The target is a response regulator from Alphaproteobacteria.

Target sequence: MSCDKTILLVEDEPLIMMDLEFAAQDRGCGVLCAIDVATALRHLDGDTPVDVAVLDVTLKNEETCLPVAEELDRRGIPYILHSGDLNRTDETVQRLGRQHIQKPSDSRKVIAAALSSLERQPADAD

Starting minibinder: SRIARAAAEIEELLRMLEMDKEWFKGLYARLTSRRAAQLIRAGASAEETMREVEELAREFIREVAGLEARYYKFIREVIERALQ

Predicted starting complex, target first:
């Protein structure tokens, strides 16, 4: 299914990022890529609207996705979590309470889950 | 015992490491196939295509090394806790 949506991908592993980009492109979606929190927040402030995000819970230097998740919540943008961190994943996933797909996983499944979160928006969706 | 629990934890970490390495190997194969096909369709030379394949291989090796280092750090932490 092709789409006009733009997916924000927050991922610091280059091969995983490339796989997610290919999966998103195969759906006809646009992508914005960020390897860290600062770049993700910059994309959210940019000219291209973000419709949904895929957040790697595990970032470098013990940084978490929490600042990005908080900004997405403020903007009403849905997101899902994608992680492989053994201990940090449990704490952050519980705190955020969003759909979580643990690495390793098929990037097509990850992109499909992100797009499904757009369709399941609450009563304020048409 | 603490030693027995630590040994079991380390065995599990080593199993997870091997599973993750196999996953990255499959990822590398898919990405290489996809990228090579893109380049061929775009008319890239064999030399250009093989240069890109080589770059993906270097990235894979780097990522596996990082993965191994991370699991080794976890293993050291298990050992340190067991010896406290």
């Amino acid at each position: 299914m092709s789409c006009d949506k733009t997916i924000l991908l927050v991922e610091d592993e280059p091969l995983i990022m490339m796989d997610l980009e290919f999966a998103a492109q195969d759906r006809g979606c646009g992508v914005l890529c960020a390897i860290d929190v600062a770049t993700a927040l910059r994309h959210l402030d940019g000219d291209t609207p973000v419709d949904v995000a895929v957040l790697d819970v595990t970032l470098k230097n013990e940084e978490t996705c929490l600042p990005v998740a908080e900004e997405l919540d403020r903007r009403g943008i849905p997101y899902i979590l994608h992680s492989g961190d053994l201990n940090r994943t449990d704490e952050t996933v519980q705190r955020l309470g969003r759909q979580h797909i643990q690495k390793p996983s098929d990037s097509r499944k990850v992109i499909a889950a992100a797009l499904s979160s757009l369709e399941r928006q609450p009563a304020d969706a048409d | 015992s603490r030693i027995a629990r630590a040994a079991a934890e380390i065995e599990e970490l080593l199993r997870m490491l091997e599973m993750d390495k196999e996953w990255f190997k499959g990822l590398y194969a898919r990405l290489t196939s996809r990228r090579a096909a893109q380049l061929i369709r775009a008319g890239a030379s064999a030399e250009e295509t093989m240069r890109e394949v080589e770059e993906l291989a270097r990235e894979f090796i780097r990522e596996v090394a990082g993965l191994e280092a991370r699991y080794y750090k976890f293993i050291r932490e298990v050992i340190e806790r067991a010896l406290q």

Every structure and binding outcome described here is computed, and none has been measured.

## Tyr28His/Leu31Val

The Tyr28His/Leu31Val change in the binder's first helix seems to help predicted binding. His28 rests against target Leu15, whereas Tyr28 has no steady partner. The smaller Val31 keeps target Met18 and Asp19 but gives up Leu15 and Phe22, while binder Arg35 reaches target Met18 and binder Leu56 reaches target Leu15. Smaller side chains may let the helices settle better. Both substitutions carry forward as the current lead.

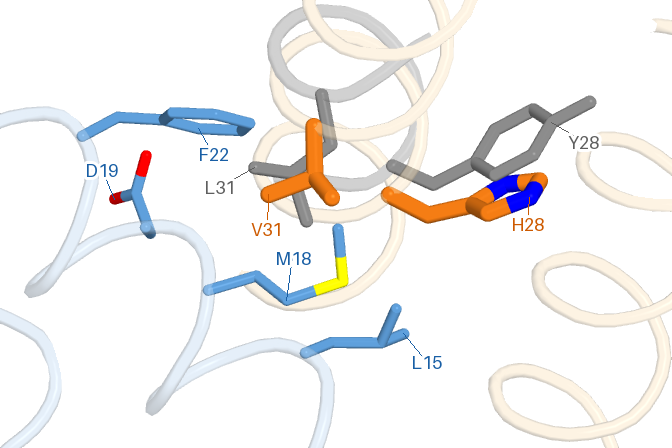
Tyr28His/Leu31Val with target Leu15, Met18, Asp19 and Phe22, showing old side chains in gray, new ones in orange and target residues in blue. In every panel, a dashed line is a polar contact in that particular model; some don't hold up in repeat predictions, and the text doesn't count them.

## Trp23Asn

With Trp23Asn, the modelled complex seems about as tightly bound as the current lead, which stays. The first-helix tryptophan covers target Ile16, Pro104 and Ser105, and asparagine retains only Pro104. New contacts may compensate, including a salt bridge from binder Arg70 to target Glu13.

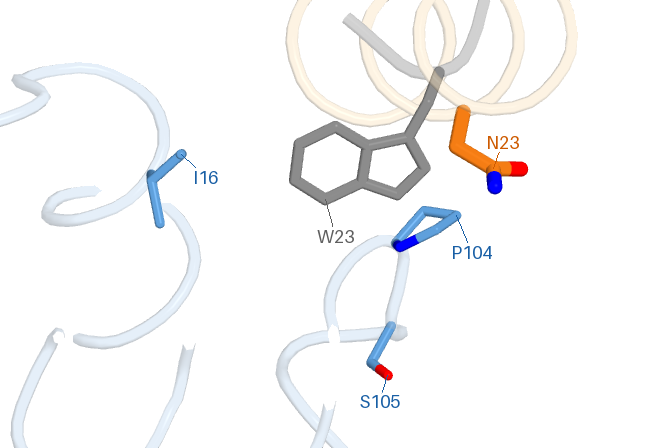
Trp23Asn with target Ile16, Pro104 and Ser105.

## Leu27Val/Arg34Asp

The predicted effect of Leu27Val/Arg34Asp is that binding gets far weaker. In the lead's first helix, Leu27 sits against target Leu15, Ile16 and Asp19, while Arg34 lies on target Phe22 and pairs with Asp26. The variant cannot be placed reliably, so its contacts are unknown. Lost packing and repulsion from target Asp26 are both plausible, and the pair is dropped.

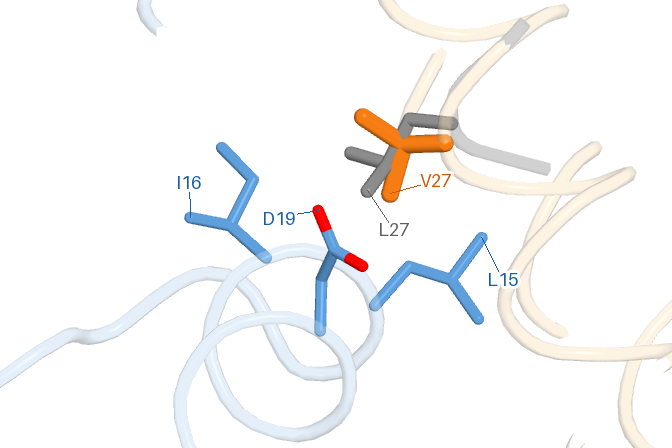
Leu27Val with target Leu15, Ile16 and Asp19.

## Glu63Asp

With Glu63Asp, the complex is expected to form about as readily. Either acid at this second-helix position touches target Glu13, so shortening the side chain leaves two negative charges close together. Glu63 stays.

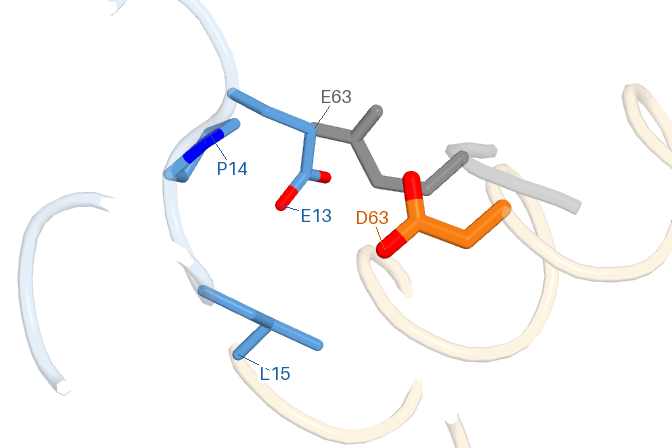
Glu63Asp beside target Glu13, Pro14 and Leu15.

## Phe24Ala

The Phe24Ala change seems to do little to predicted binding. Removing this first-helix ring loses its contact with target Ile16, and binder His28 comes off target Leu15. Neither contact appears essential, though the lead keeps Phe24.

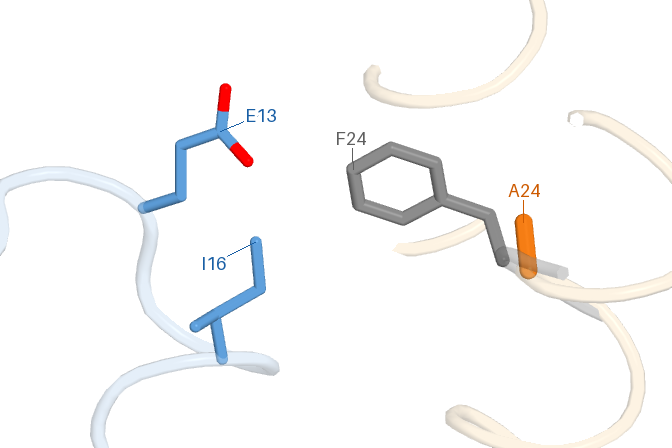
Phe24Ala with target Glu13 and Ile16.

## Met19Arg

With Met19Arg, the modelled complex seems more tightly bound. Methionine at this first-helix position has no consistent partner, whereas arginine forms a salt bridge with target Asp85 and leans on Pro104. Binder Trp23 also gains target Lys103. A long, positive side chain probably suits this spot because it can both pack and reach the loop's acid. This variant becomes the current lead.

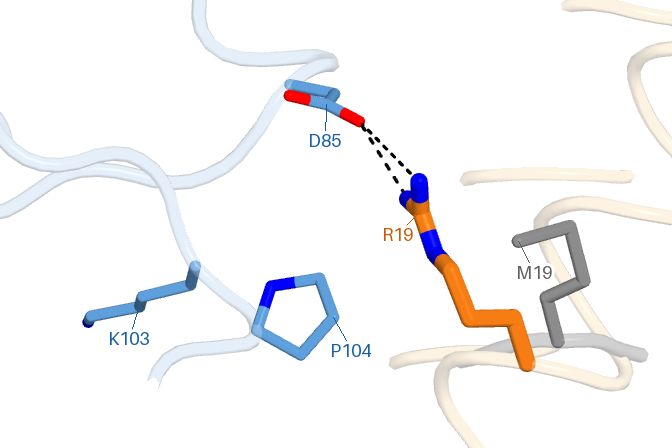
Met19Arg with target Asp85, Lys103 and Pro104.

## Leu27Met

The expected effect of Leu27Met is weaker binding, so Leu27 stays. Methionine touches the same target residues, Leu15, Ile16 and Asp19. However, binder Arg19 loses target Pro104, and binder Trp23 trades target Ile16 and Lys103 for Ser105. The longer, more flexible chain may disturb the packing further along the helix.

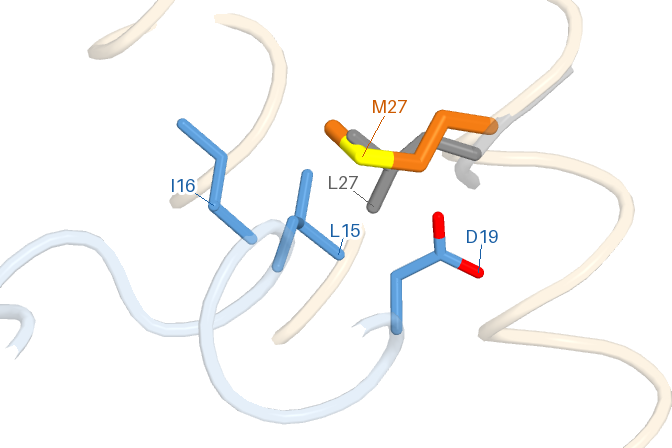
Leu27Met against target Leu15, Ile16 and Asp19.

## Glu59Phe

After Glu59Phe, the complex is predicted to form about as readily. Both side chains reach from the second helix to target Pro14 and Leu15. Phenylalanine removes a negative charge near target Glu13 without evident benefit, so the lead is unchanged.

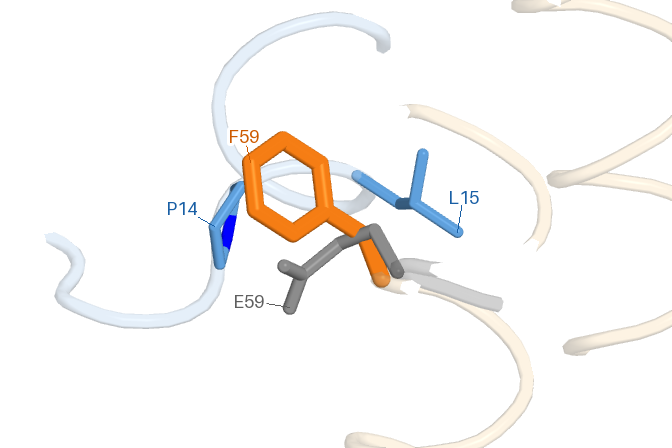
Glu59Phe with target Pro14 and Leu15.

## Leu27Phe

The Leu27Phe change seems to hurt predicted binding and is not kept. The ring retains target Leu15, Ile16 and Asp19 and extends to Pro104. As with methionine, binder Arg19 loses target Pro104, and binder Trp23 leaves target Ile16 and Lys103, here for Ser105 and Asp106. The extra bulk probably displaces its neighbours.

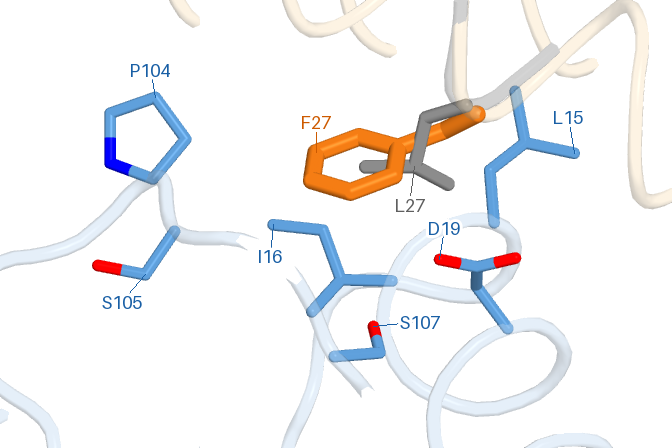
Leu27Phe with target Leu15, Ile16, Asp19, Pro104, Ser105 and Ser107.

## Arg19Pro/Glu59Tyr

With Arg19Pro/Glu59Tyr, the modelled complex seems more loosely bound. Pro19 loses both target Asp85 and Pro104, and proline generally disrupts helices. Tyr59 keeps target Pro14 but not Leu15, while binder Trp23 and Glu63 lose their hydrogen bonds to the target backbone. Either substitution could contribute, and neither carries forward.

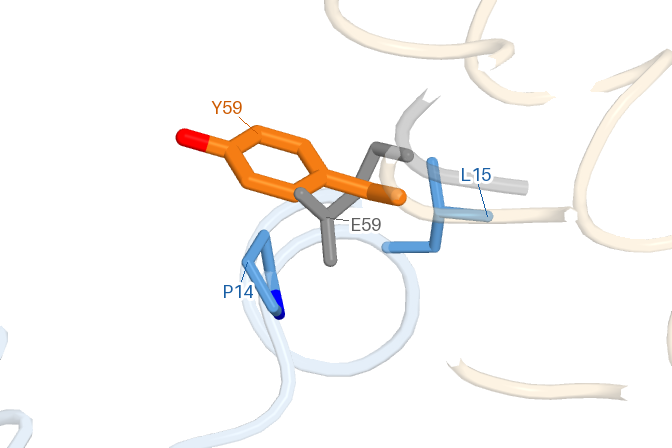
Glu59Tyr with target Pro14 and Leu15.

## Glu63Arg

The computed effect of Glu63Arg is that binding gets weaker. Arginine turns the like-charge pairing with target Glu13 into a salt bridge, but it gives up glutamate's packing against target Leu15 and the hydrogen bond to that residue's backbone. Those contacts apparently matter more than matching the charge, so Glu63 stays.

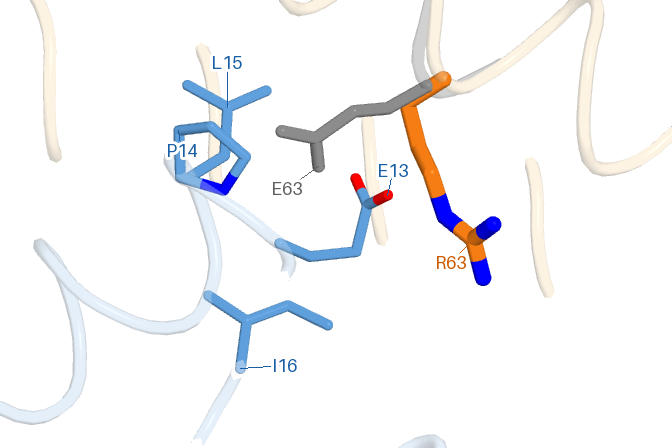
Glu63Arg with target Glu13, Pro14, Leu15 and Ile16.

## Leu27Asn/Leu56Phe

With Leu27Asn/Leu56Phe, the complex is expected to form far less readily. Asn27 only grazes target Leu15, Ile16 and Asp19. On the second helix, Phe56 keeps target Met18 and adds Leu15, which binder Phe60 loses. A small polar residue facing a largely hydrophobic patch is a likely cause, though the two substitutions are not separated. Both are dropped.

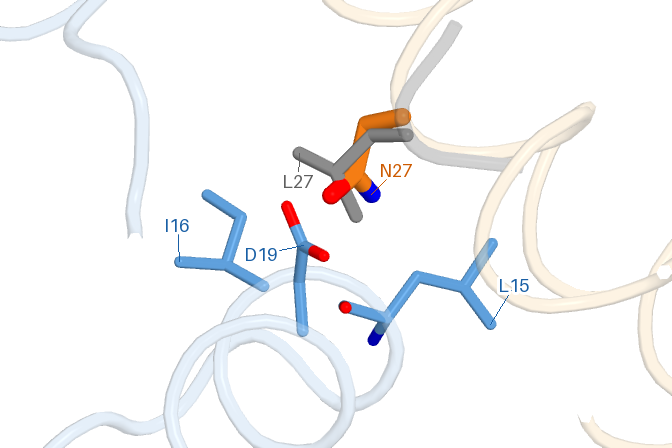
Leu27Asn with target Leu15, Ile16 and Asp19.

## Arg19Glu

The Arg19Glu change seems to hurt predicted binding. Glutamate cannot replace the salt bridge to target Asp85, and it also loses Pro104. Binder Trp23 lets go of target Lys103 and the Ser105 backbone as well. This supports the case for a positive charge here, and Arg19 stays.

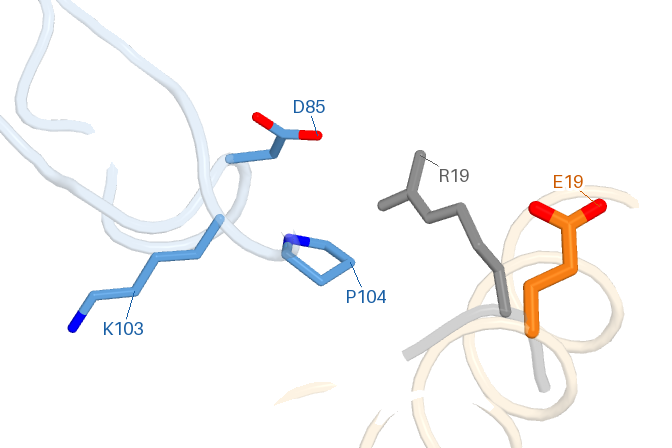
Arg19Glu with target Asp85, Lys103 and Pro104.

## Val31Leu/Glu59Phe

With Val31Leu/Glu59Phe, the modelled complex seems more loosely bound, so the lead stands. Leu31 regains target Leu15 and Phe22, and Phe59 keeps target Pro14 and Leu15. Yet binder Arg19 and Trp23 lose contacts along the target loop from Lys103 to Ser105. Since Glu59Phe alone is neutral, the larger residue at binder position 31 is the likelier cause.

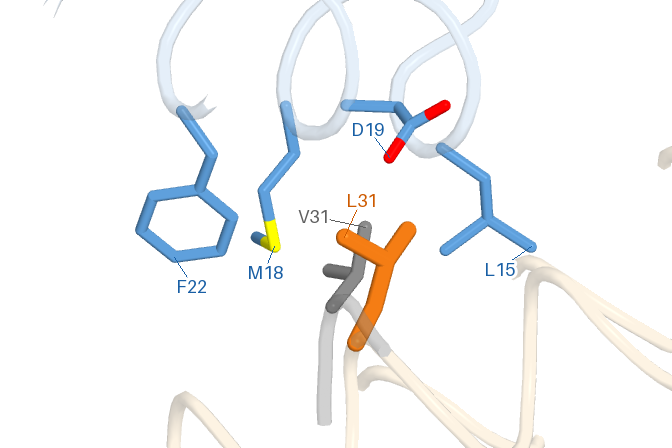
Val31Leu with target Leu15, Met18, Asp19 and Phe22.

## Leu27Ile

The predicted effect of Leu27Ile is that binding gets stronger, making this the current lead. Isoleucine meets target Leu15, Ile16 and Asp19 just as leucine does, so the contacts alone do not explain the gain. Branching closer to the backbone may fit this surface more snugly.

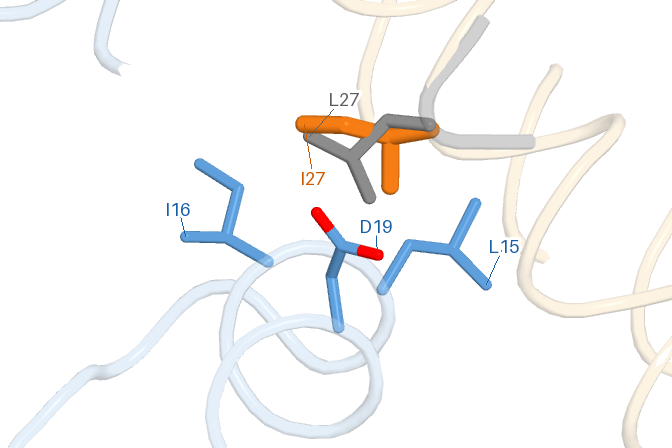
Leu27Ile against target Leu15, Ile16 and Asp19.

## Phe60Tyr

After Phe60Tyr, the complex is expected to form about as readily. Either ring at this second-helix position lies against target Leu15, and the added hydroxyl finds no new target partner. Phe60 stays.

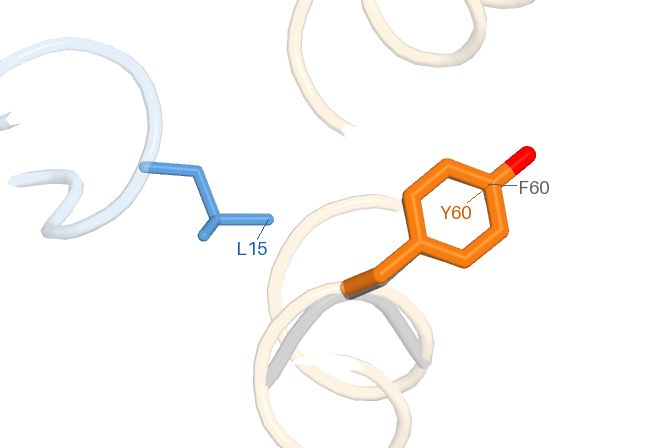
Phe60Tyr beside target Leu15.

## Leu17Tyr/Glu59Phe

The Leu17Tyr/Glu59Phe change seems to do little to predicted binding. Binder position 17, in the first helix, makes no lasting target contact with either side chain, and Phe59 covers target Pro14 and Leu15 as glutamate does. Binder His28 and Leu56 pick up target Leu15 without clear benefit, and neither substitution is kept.

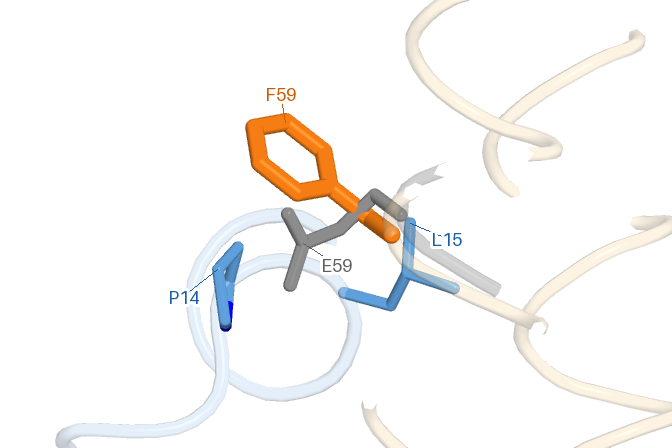
Glu59Phe beside target Pro14 and Leu15.

## Ile27Val

With Ile27Val, the modelled complex seems more loosely bound. Valine has the same branching but one carbon fewer, and it holds target Leu15 and Asp19 while losing Ile16. Binder Phe24 and His28 gain target Leu15, which apparently does not make up for the shorter reach. Ile27 stays.

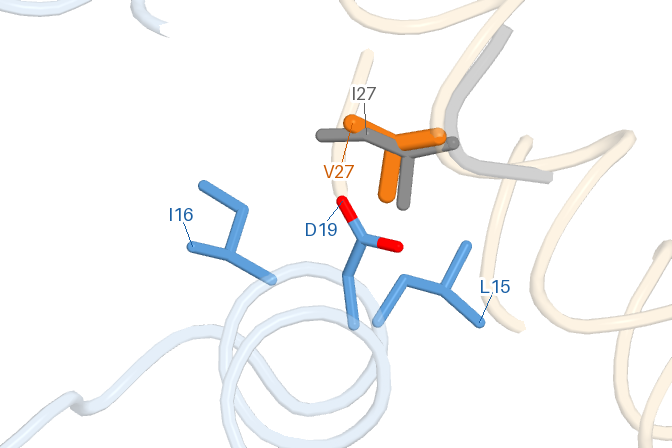
Ile27Val with target Leu15, Ile16 and Asp19.

## What this target wants

The best design carries Tyr28His/Leu31Val, Met19Arg and Leu27Ile. It is predicted to bind far better than the start, with a confidently modelled interface.

Final sequence: SRIARAAAEIEELLRMLERDKEWFKGIHARVTSRRAAQLIRAGASAEETMREVEELAREFIREVAGLEARYYKFIREVIERALQ

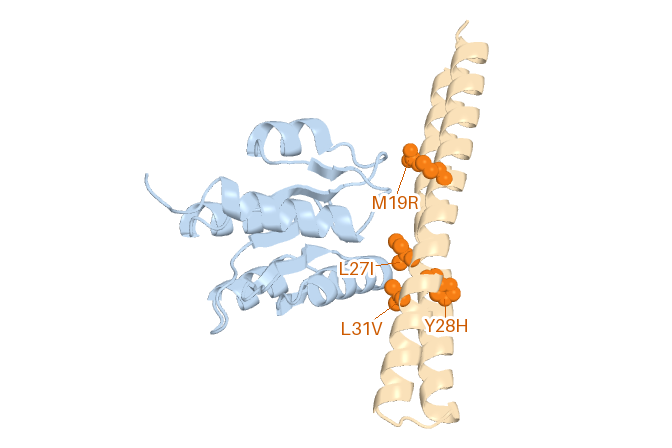
The whole final complex, with the target in pale blue, the binder in pale orange and side chains that differ from the start as orange spheres.

The predictions favor closely fitted hydrophobic packing on the target's helical surface around Leu15, Ile16, Met18 and Phe22. Binder position 27 is especially selective: isoleucine does best, leucine beats methionine and phenylalanine, and valine seems too short. Valine appears preferable to leucine at binder position 31, while the separate contribution of His28 is unknown.

Among polar contacts, the predictions favor binder Arg19 facing target Asp85, and an acid at binder position 63, where glutamate hydrogen-bonds to the backbone of target Leu15. Binder Arg30 and Arg34 pair with target Asp19 and Asp26, respectively, although neither is tested alone. Binder positions 23, 24, 59 and 60 touch the target but tolerate the single substitutions tried.

The modelling argues against reversing the charge at binder positions 19 or 63 and, less directly, against Pro19, Asn27 or Asp34. It also disfavors extra bulk at binder positions 27 and 31, where added local contacts come with lost ones on the target loop around Pro104.